Mutating a nanobody against a DUF2789 domain-containing protein

Target, a DUF2789 domain-containing protein from Alteromonadaceae: MENYHTTMGDLFEQLGLGGEERDILAFIDEHKGLRQGVHIEDAEFWTKSQAGFIKNALLEDAEWAELIDQLNTRIR

Starting nanobody (numbered sequentially along the chain): QVQLVESGGGLVQPRGSLRLSCAASGFRVSFANMSWYRQAPGKEREMVSTILALDGATNYSDSVKGRFTISRDNAKNTVYLHMNSLKPEDTAVYYCNAKKGSLNPWGQGTQVTVSS

The predicted pose of the binder on its target:
């Protein structure tokens, strides 16, 4: 079995966003300042599908959840 | 251990129907983009259908639109290809594929033969 590695770029592409480093940095810059009392899956900038994917991944997929937690840290 | 196992292939008469199954292990199908491909003898492997993790959106090659349906059963961790109105040109080995970042496994394939 070949080792696989899931990156922040992969998460962004999975969400239908640009997955290049510049796209990730621009997204974080645009939305920086998410208040501590707002869970990341509840942020207003997600579409319904994106919010649902994030919510379900945090519950059920450790690899996506780890990347979402990293994004959460970077966007506050 | 990541694995995809196809089943449900066989010999079928023209205008017949088959349902292919792709059972996944080592990951959840709901968090990957899942696809069916096929390869006829002497031809390159071609995309048949895809179902997206994000919103369940489906896509089909023009040659199968209206005849084939991809679906996903998250509880069974299985993806299906429902094939109707089968034609001899649908004869091929059908492969299941998943894409989740660099994770890109393929199954071993299942033979579908539509008699002429």
């Amino acid at each position: 079995m070949e080792n696989y590695h899931t990156t922040m770029g992969d998460l962004f592409e999975q969400l239908g966003l640009g997955g290049e480093e510049r796209d990730i940095l621009a997204f974080i810059d645009e939305h920086k300042g998410l208040r501590q009392g707002v869970h990341i899956e509840d942020a207003e900038f997600w579409t319904k599908s994106q919010a649902g994917f994030i919510k379900n991944a945090l519950l059920e997929d450790a690899e996506w959840a780890e990347l979402i937690d990293q994004l959460n840290t970077r966007i506050r | 251990q990541v694995q995809l196992v196809e089943s449900g292939g066989g010999l079928v008469q023209p205008r017949g129907s088959l349902r292919l199954s792709c059972a996944a292990s080592g990951f959840r199908v709901s968090f990957a983009n899942m696809s069916w491909y096929r390869q006829a003898p002497g031809k390159e492997r071609e995309m048949v259908s895809t179902i997206l993790a994000l919103d369940g959106a489906t896509n089909y090659s023009d040659s199968v639109k209206g005849r084939f349906t991809i679906s996903r059963d998250n509880a069974k961790n299985t993806v299906y290809l429902h094939m109707n109105s089968l034609k001899p040109e649908d004869t091929a080995v059908y492969y299941c594929n998943a894409k989740k970042g660099s994770l890109n496994p393929w199954g071993q394939g299942t033979q579908v033969t539509v008699s002429s």

All structures and outcomes here were predicted by computation, and none has been checked in the lab.

1. The first design combined N33→S in CDR1 with K100→M in CDR3. In the starting nanobody, the initial parent, N33 hydrogen-bonded to the target's Q14, while K100 formed salt bridges with the target's D61 and E63 and lay against its W64. Predicted affinity decreased sharply, and the complex could not be modelled reliably. Serine may be too short to reach Q14 and methionine has no charge, so either mutation could have been responsible.

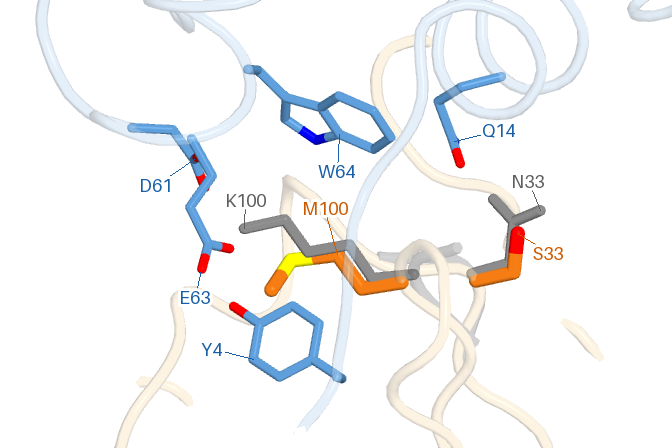
N33→S and K100→M laid onto the parent's pose near target Q14, D61, E63 and W64, with old side chains gray, new ones orange and target residues blue. In every panel, a dashed line is a polar contact in that particular model; some don't hold up in repeat predictions, and the text doesn't count them.

2. F31→V in CDR1 was paired with K99→E in CDR3. F31 had touched the target's F53, N56, A57, E60, D61 and W64, with a backbone hydrogen bond to W64; K99 only grazed its Q14. Predicted affinity stayed about level, and the parent was kept. V31 retained those contacts except E60, which the nanobody's R28 and S30 picked up, and its A53 met target F53. E99 still just brushed Q14. The mutations might each have been neutral, or might have cancelled out.

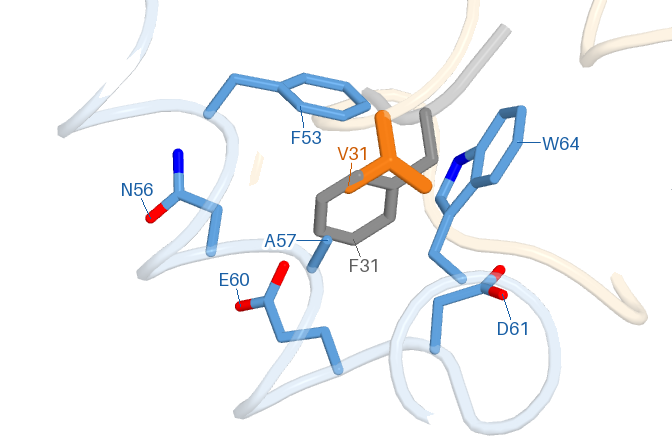
F31→V with target F53, N56, A57, E60, D61 and W64.

3. L54→V in CDR2 came with K100→I. L54 had rested against the target's L15, S49, Q50 and F53, and K100 had paired with its D61 and E63. This design was expected to be a much weaker binder, with no dependable placement on the target. Shortening the leucine and removing the positive charge were both plausible causes.

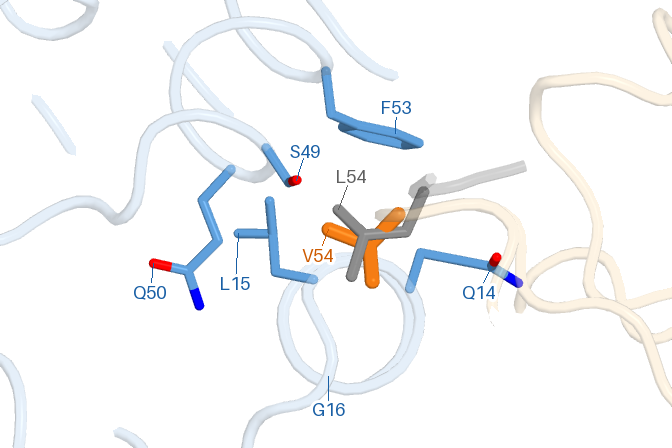
L54→V with target L15, S49, Q50 and F53.

4. D55→S changed a CDR2 residue that had only marginal contact with the target's S49. The mutation was computed to be unfavorable, and the binding geometry became uncertain. So light a contact did not explain the loss; the aspartate may have helped shape its own loop.

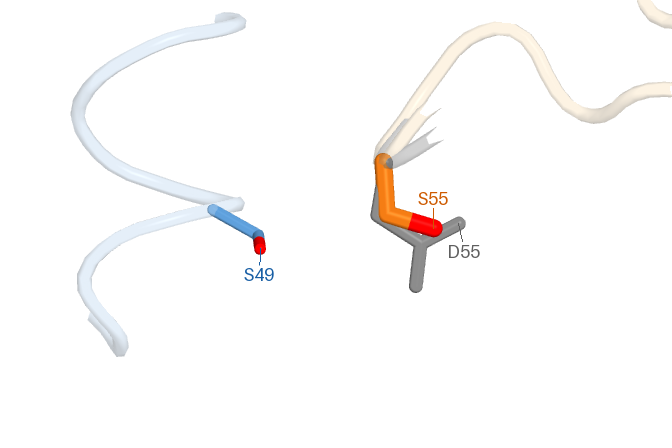
D55→S beside target S49.

5. K100→R replaced the lysine that bridged to the target's D61 and E63 and leaned on its W64. The design was expected to bind about as well as the parent, which stayed in place. Arginine preserved the salt bridges and the W64 contact, and added some packing against E63. Either long, positive side chain apparently suited this acidic patch.

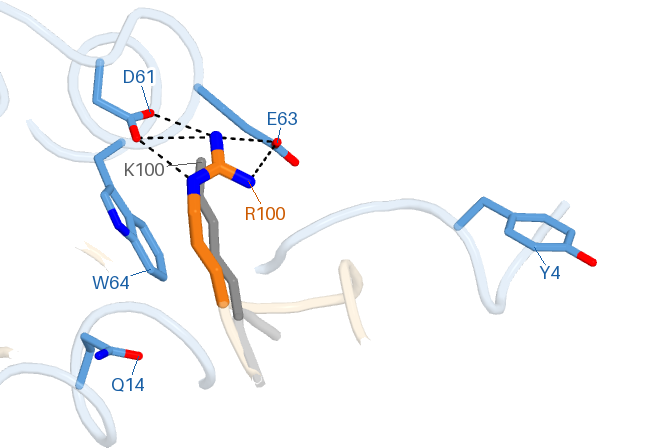
K100→R with target D61, E63 and W64.

6. D55→Y put an aromatic ring in place of the aspartate that skimmed the target's S49. It was predicted to destabilize the complex, and no clear binding mode emerged. With both a small and a large neutral replacement faring worse, the carboxylate itself seemed to matter, although the contacts did not show why.

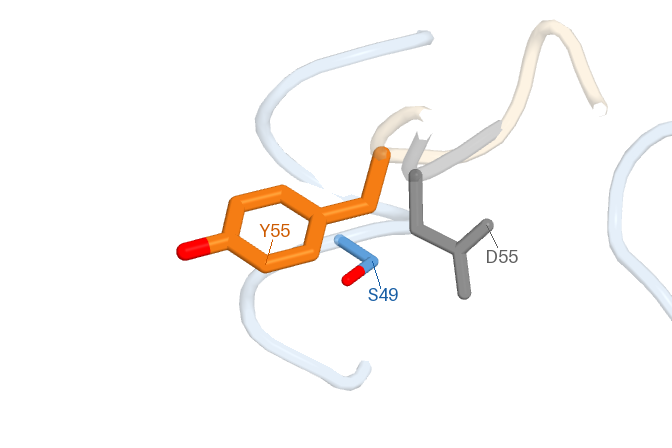
D55→Y beside target S49.

7. F31→R altered the residue that lay along the target's F53, N56, A57, E60, D61 and W64. Predicted affinity fell steeply, leaving the nanobody without a well-defined position. Despite the acidic residues nearby, this spot probably needed a nonpolar side chain to sit against F53, A57 and W64, which both phenylalanine and valine had supplied.

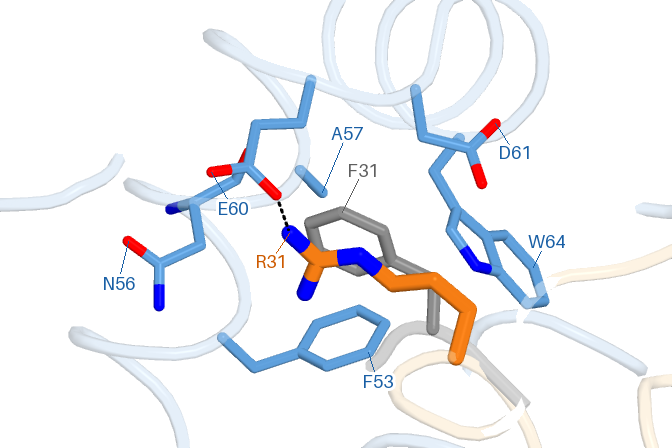
F31→R with target F53, N56, A57, E60, D61 and W64.

8. L54→F enlarged the side chain that contacted the target's L15, S49, Q50 and F53. The mutation was computed to be roughly neutral and was not carried forward. F54 kept those partners and also reached target G16. Elsewhere, the nanobody's A53 gained contact with target F53, while its L103 left target Y4. The site seemed to have room for a bigger hydrophobic group without rewarding it.

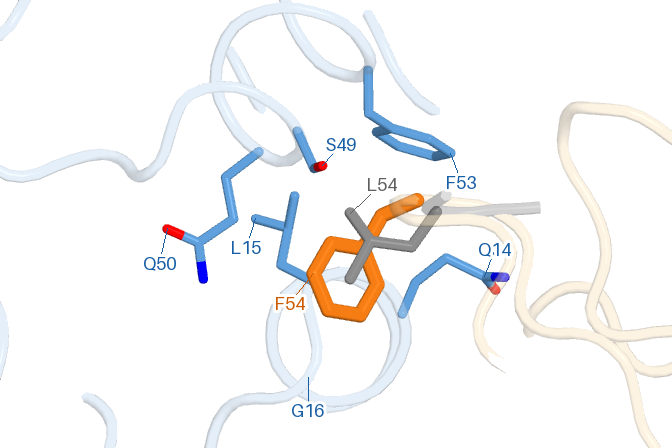
L54→F with target L15, G16, S49, Q50 and F53.

9. S102→I changed a CDR3 serine that hydrogen-bonded to the backbone of the target's H5. The result was expected to be a stronger binder and became the parent. I102 nestled against the target's Y4 and H5 and made a backbone hydrogen bond to T6, while the neighboring nanobody residue L103 lost its contact with Y4. A branched, nonpolar side chain probably fitted these rings better than serine, and the main chain still provided a polar link.

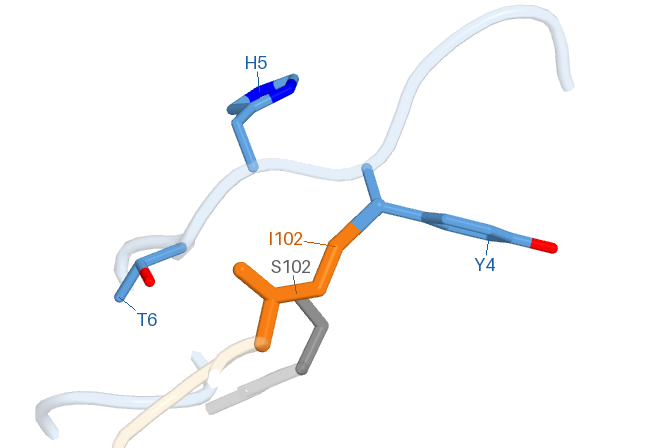
S102→I with target Y4, H5 and T6.

10. N33→R was made on the new parent, replacing the asparagine that hydrogen-bonded to the target's Q14. It was computed to be strongly unfavorable, and no trustworthy complex was obtained. Arginine can donate hydrogen bonds too, but its length and charge likely made it a poor substitute for a compact, neutral amide.

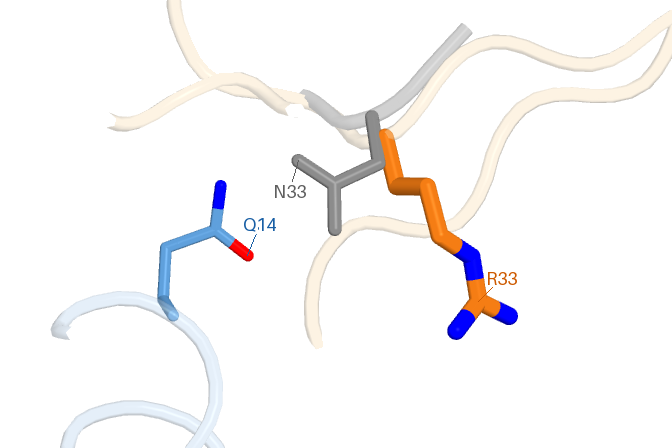
N33→R beside target Q14.

11. L54→S and I102→A were made together. L54 had been in contact with the target's L15, S49, Q50 and F53, and I102 with its Y4, H5 and T6. The pair was predicted to destabilize the complex severely, and the docking was unresolved. Nonpolar surface was removed from separate patches at once, a likely cause that could not be assigned to either position.

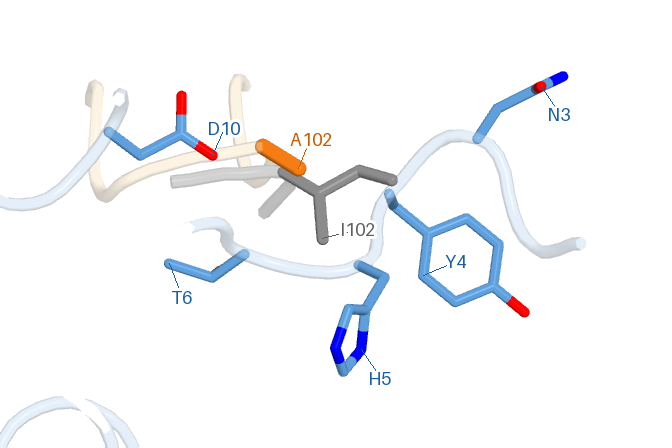
I102→A with target Y4, H5 and T6.

12. F31→V was made alone on the parent carrying I102, where F31 still lay against the target's F53, N56, A57, E60, D61 and W64. Predicted affinity increased, and this design became the parent. V31 gave up E60 but kept the rest, including the backbone hydrogen bond to W64. The nanobody's R28 now lay against target E60, its S30 hydrogen-bonded to E60, and its A53 touched target F53. The smaller hydrophobic residue may have let its neighbors settle closer. In design 2, K99→E could have masked this benefit, though position 102 also differed.

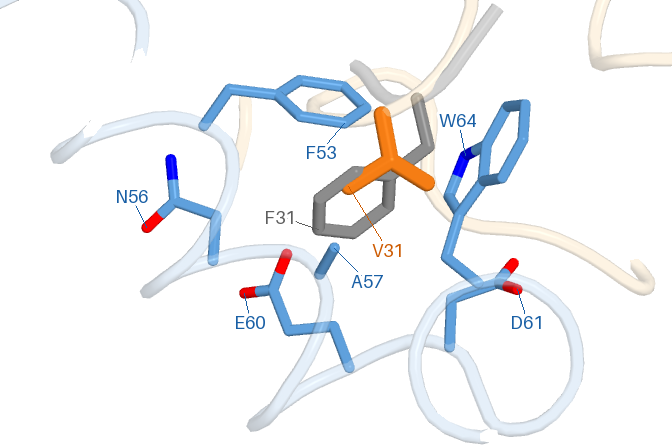
F31→V with target F53, N56, A57, E60, D61 and W64.

13. K99→L and G101→M were combined in CDR3. K99 had been at the fringe of the target's Q14, and G101 had lightly touched its T6, D10 and W64. A far weaker binder was expected, and its orientation on the target was uncertain. Methionine may have crowded a space that glycine fitted, but the loss of the lysine could also have contributed.

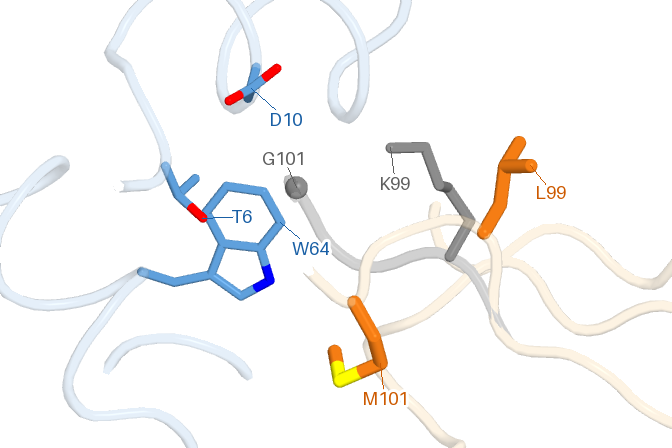
K99→L and G101→M laid onto the parent's pose near target T6, D10 and W64.

14. R28→E reversed the charge of the CDR1 residue lying against the target's E60. This was computed to be highly unfavorable. E28 made no lasting contact, S30 lost its hydrogen bond to target E60, and V31 left target F53 and N56. The nanobody shifted, forming hydrogen bonds from the V31 backbone to target Q14 and from N33 to the backbone of target E13, plus a salt bridge from K99 to target D10. Repulsion between E28 and E60 plausibly drove the move, and the new contacts did not compensate.

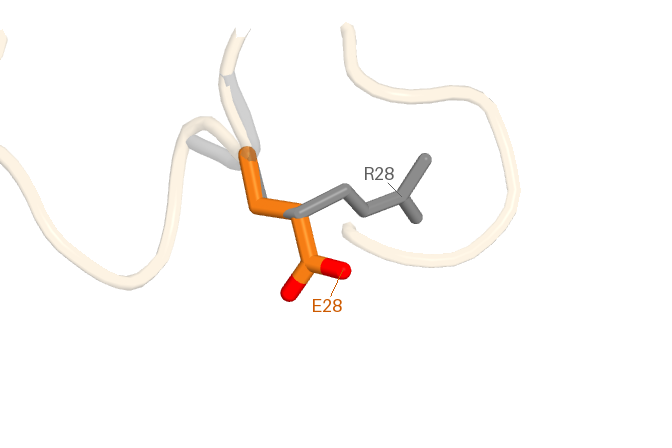
R28→E with the old binder laid onto the new pose and no target residue close enough to be drawn.

15. G101→S added a small side chain where glycine had just brushed the target's T6, D10 and W64. Predicted affinity dropped heavily, and the complex could not be placed with any certainty. Since even serine was costly, the position probably either lacked room for a side chain or needed a backbone conformation that favors glycine.

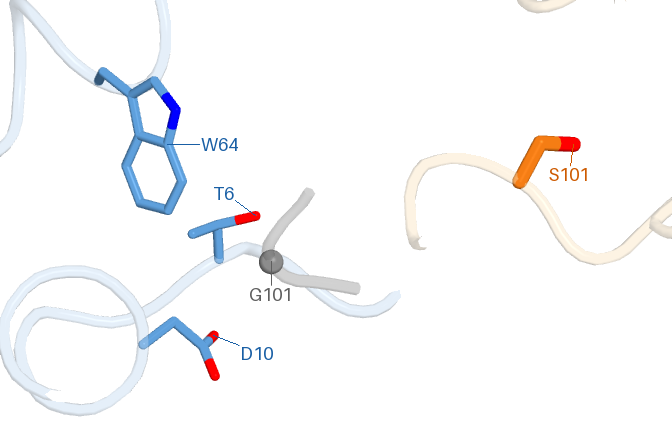
G101→S laid onto the parent's pose near target T6, D10 and W64.

16. K100→I was combined with I102→N. K100 had formed salt bridges with the target's D61 and E63 and touched its W64, while I102 had covered its Y4 and H5. The design was predicted to destabilize the complex greatly and gave no convincing arrangement. It removed the charge facing the acidic patch and made the residue facing Y4 polar, and either could have hurt.

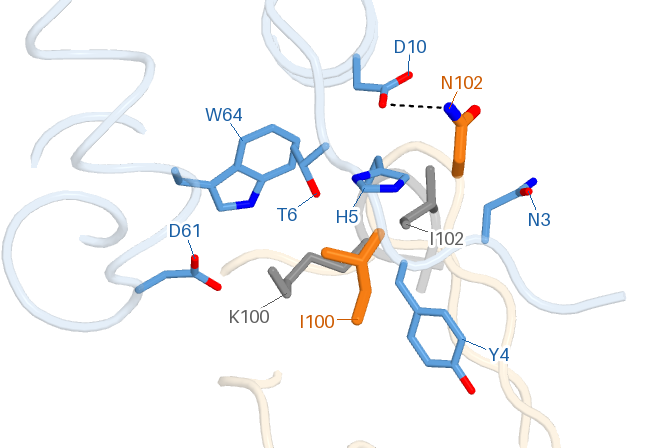
K100→I and I102→N with target Y4, H5, T6, D61 and W64.

17. D55→S was made again, now on the parent carrying V31 and I102; the aspartate had only grazed the target's S49. The design was expected to be a substantially weaker binder. This time a bound arrangement was resolved, with S55 brushing S49 much as before. The contacts again left the loss unexplained, which would fit an indirect role for D55.

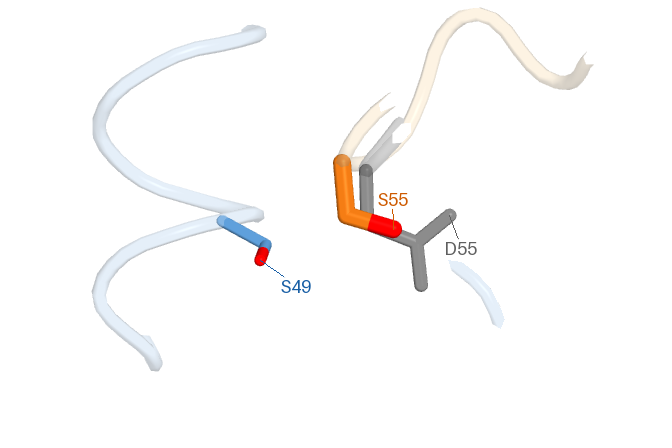
D55→S beside target S49.

18. V29→I in CDR1 was paired with I102→V. V29 had no persistent contact with the target, whereas I102 lay against its Y4 and H5 and made a backbone hydrogen bond to T6. The pair was predicted to stabilize the complex and was adopted as the parent. V102 kept the same contacts, and I29 likewise stayed off the target. Better packing within CDR1 or a neater fit at 102 was possible, but the contacts revealed no cause, and neither mutation was tested alone.

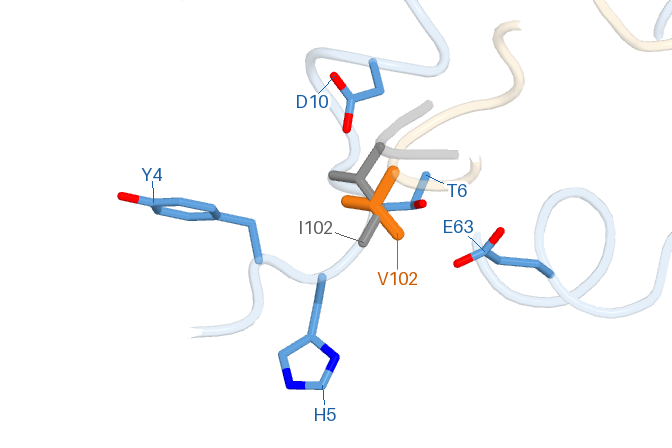
I102→V with target Y4, H5 and T6.

19. N33→R was combined with G101→N. N33 had hydrogen-bonded to the target's Q14, and G101 had sat lightly against its T6, D10 and W64. Predicted affinity decreased by a large margin, with no reliable bound structure, so the parent was retained. N33→R had already been costly alone, and so had a side chain at 101, so both mutations may have contributed.

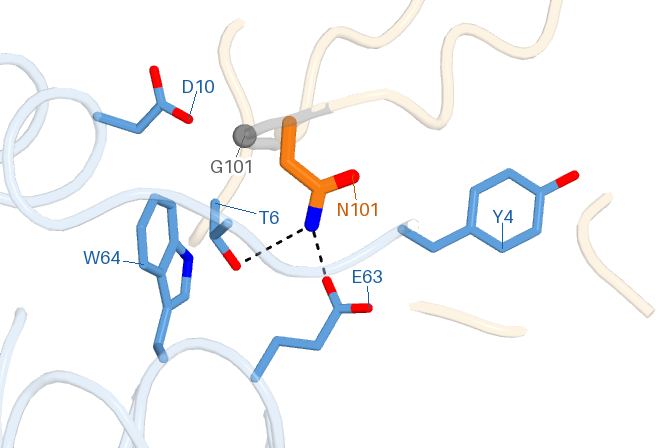
G101→N with target T6, D10 and W64.

The best design overall was design 18, which differed from the start by V29→I, F31→V and S102→V. It was expected to be a much stronger binder than the starting nanobody, and its interface was modelled with confidence.

Final sequence: QVQLVESGGGLVQPRGSLRLSCAASGFRISVANMSWYRQAPGKEREMVSTILALDGATNYSDSVKGRFTISRDNAKNTVYLHMNSLKPEDTAVYYCNAKKGVLNPWGQGTQVTVSS

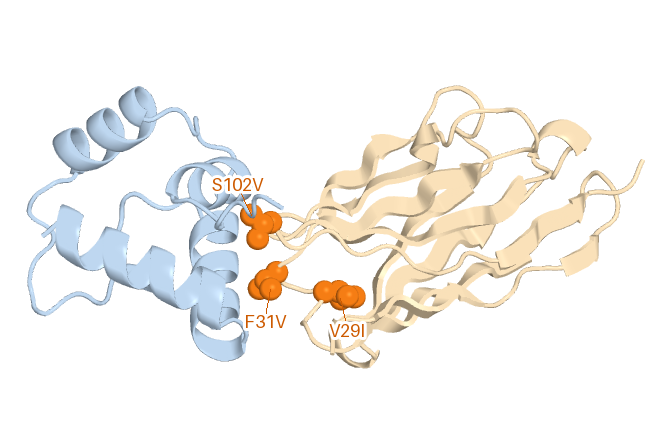
The final complex, with the target pale blue, the binder pale orange and the side chains that differ from the start shown as orange spheres.

Against this target, the predictions favor compact hydrophobic side chains at nanobody positions 31 and 102. Valine at 31 lies against the target's F53, A57 and W64, and valine or isoleucine at 102 meets its Y4 and H5, with backbone hydrogen bonds at both positions. Position 54 takes leucine or phenylalanine against the target's L15, S49 and Q50, with the nanobody's A53 alongside touching target F53.

The target's acidic residues appear to want positive or polar partners: nanobody R28 and S30 at E60, and lysine or arginine at 100 for D61 and E63. The predictions also favor keeping N33 for its hydrogen bond to target Q14, along with G101 and D55, which mattered despite making very little contact.

They disfavor glutamate at 28, arginine at 31 or 33, any side chain tried at 101, and serine or tyrosine at 55. Uncharged residues at 100, smaller ones at 54, and alanine or asparagine at 102 also look risky, although those were only tested together with other mutations.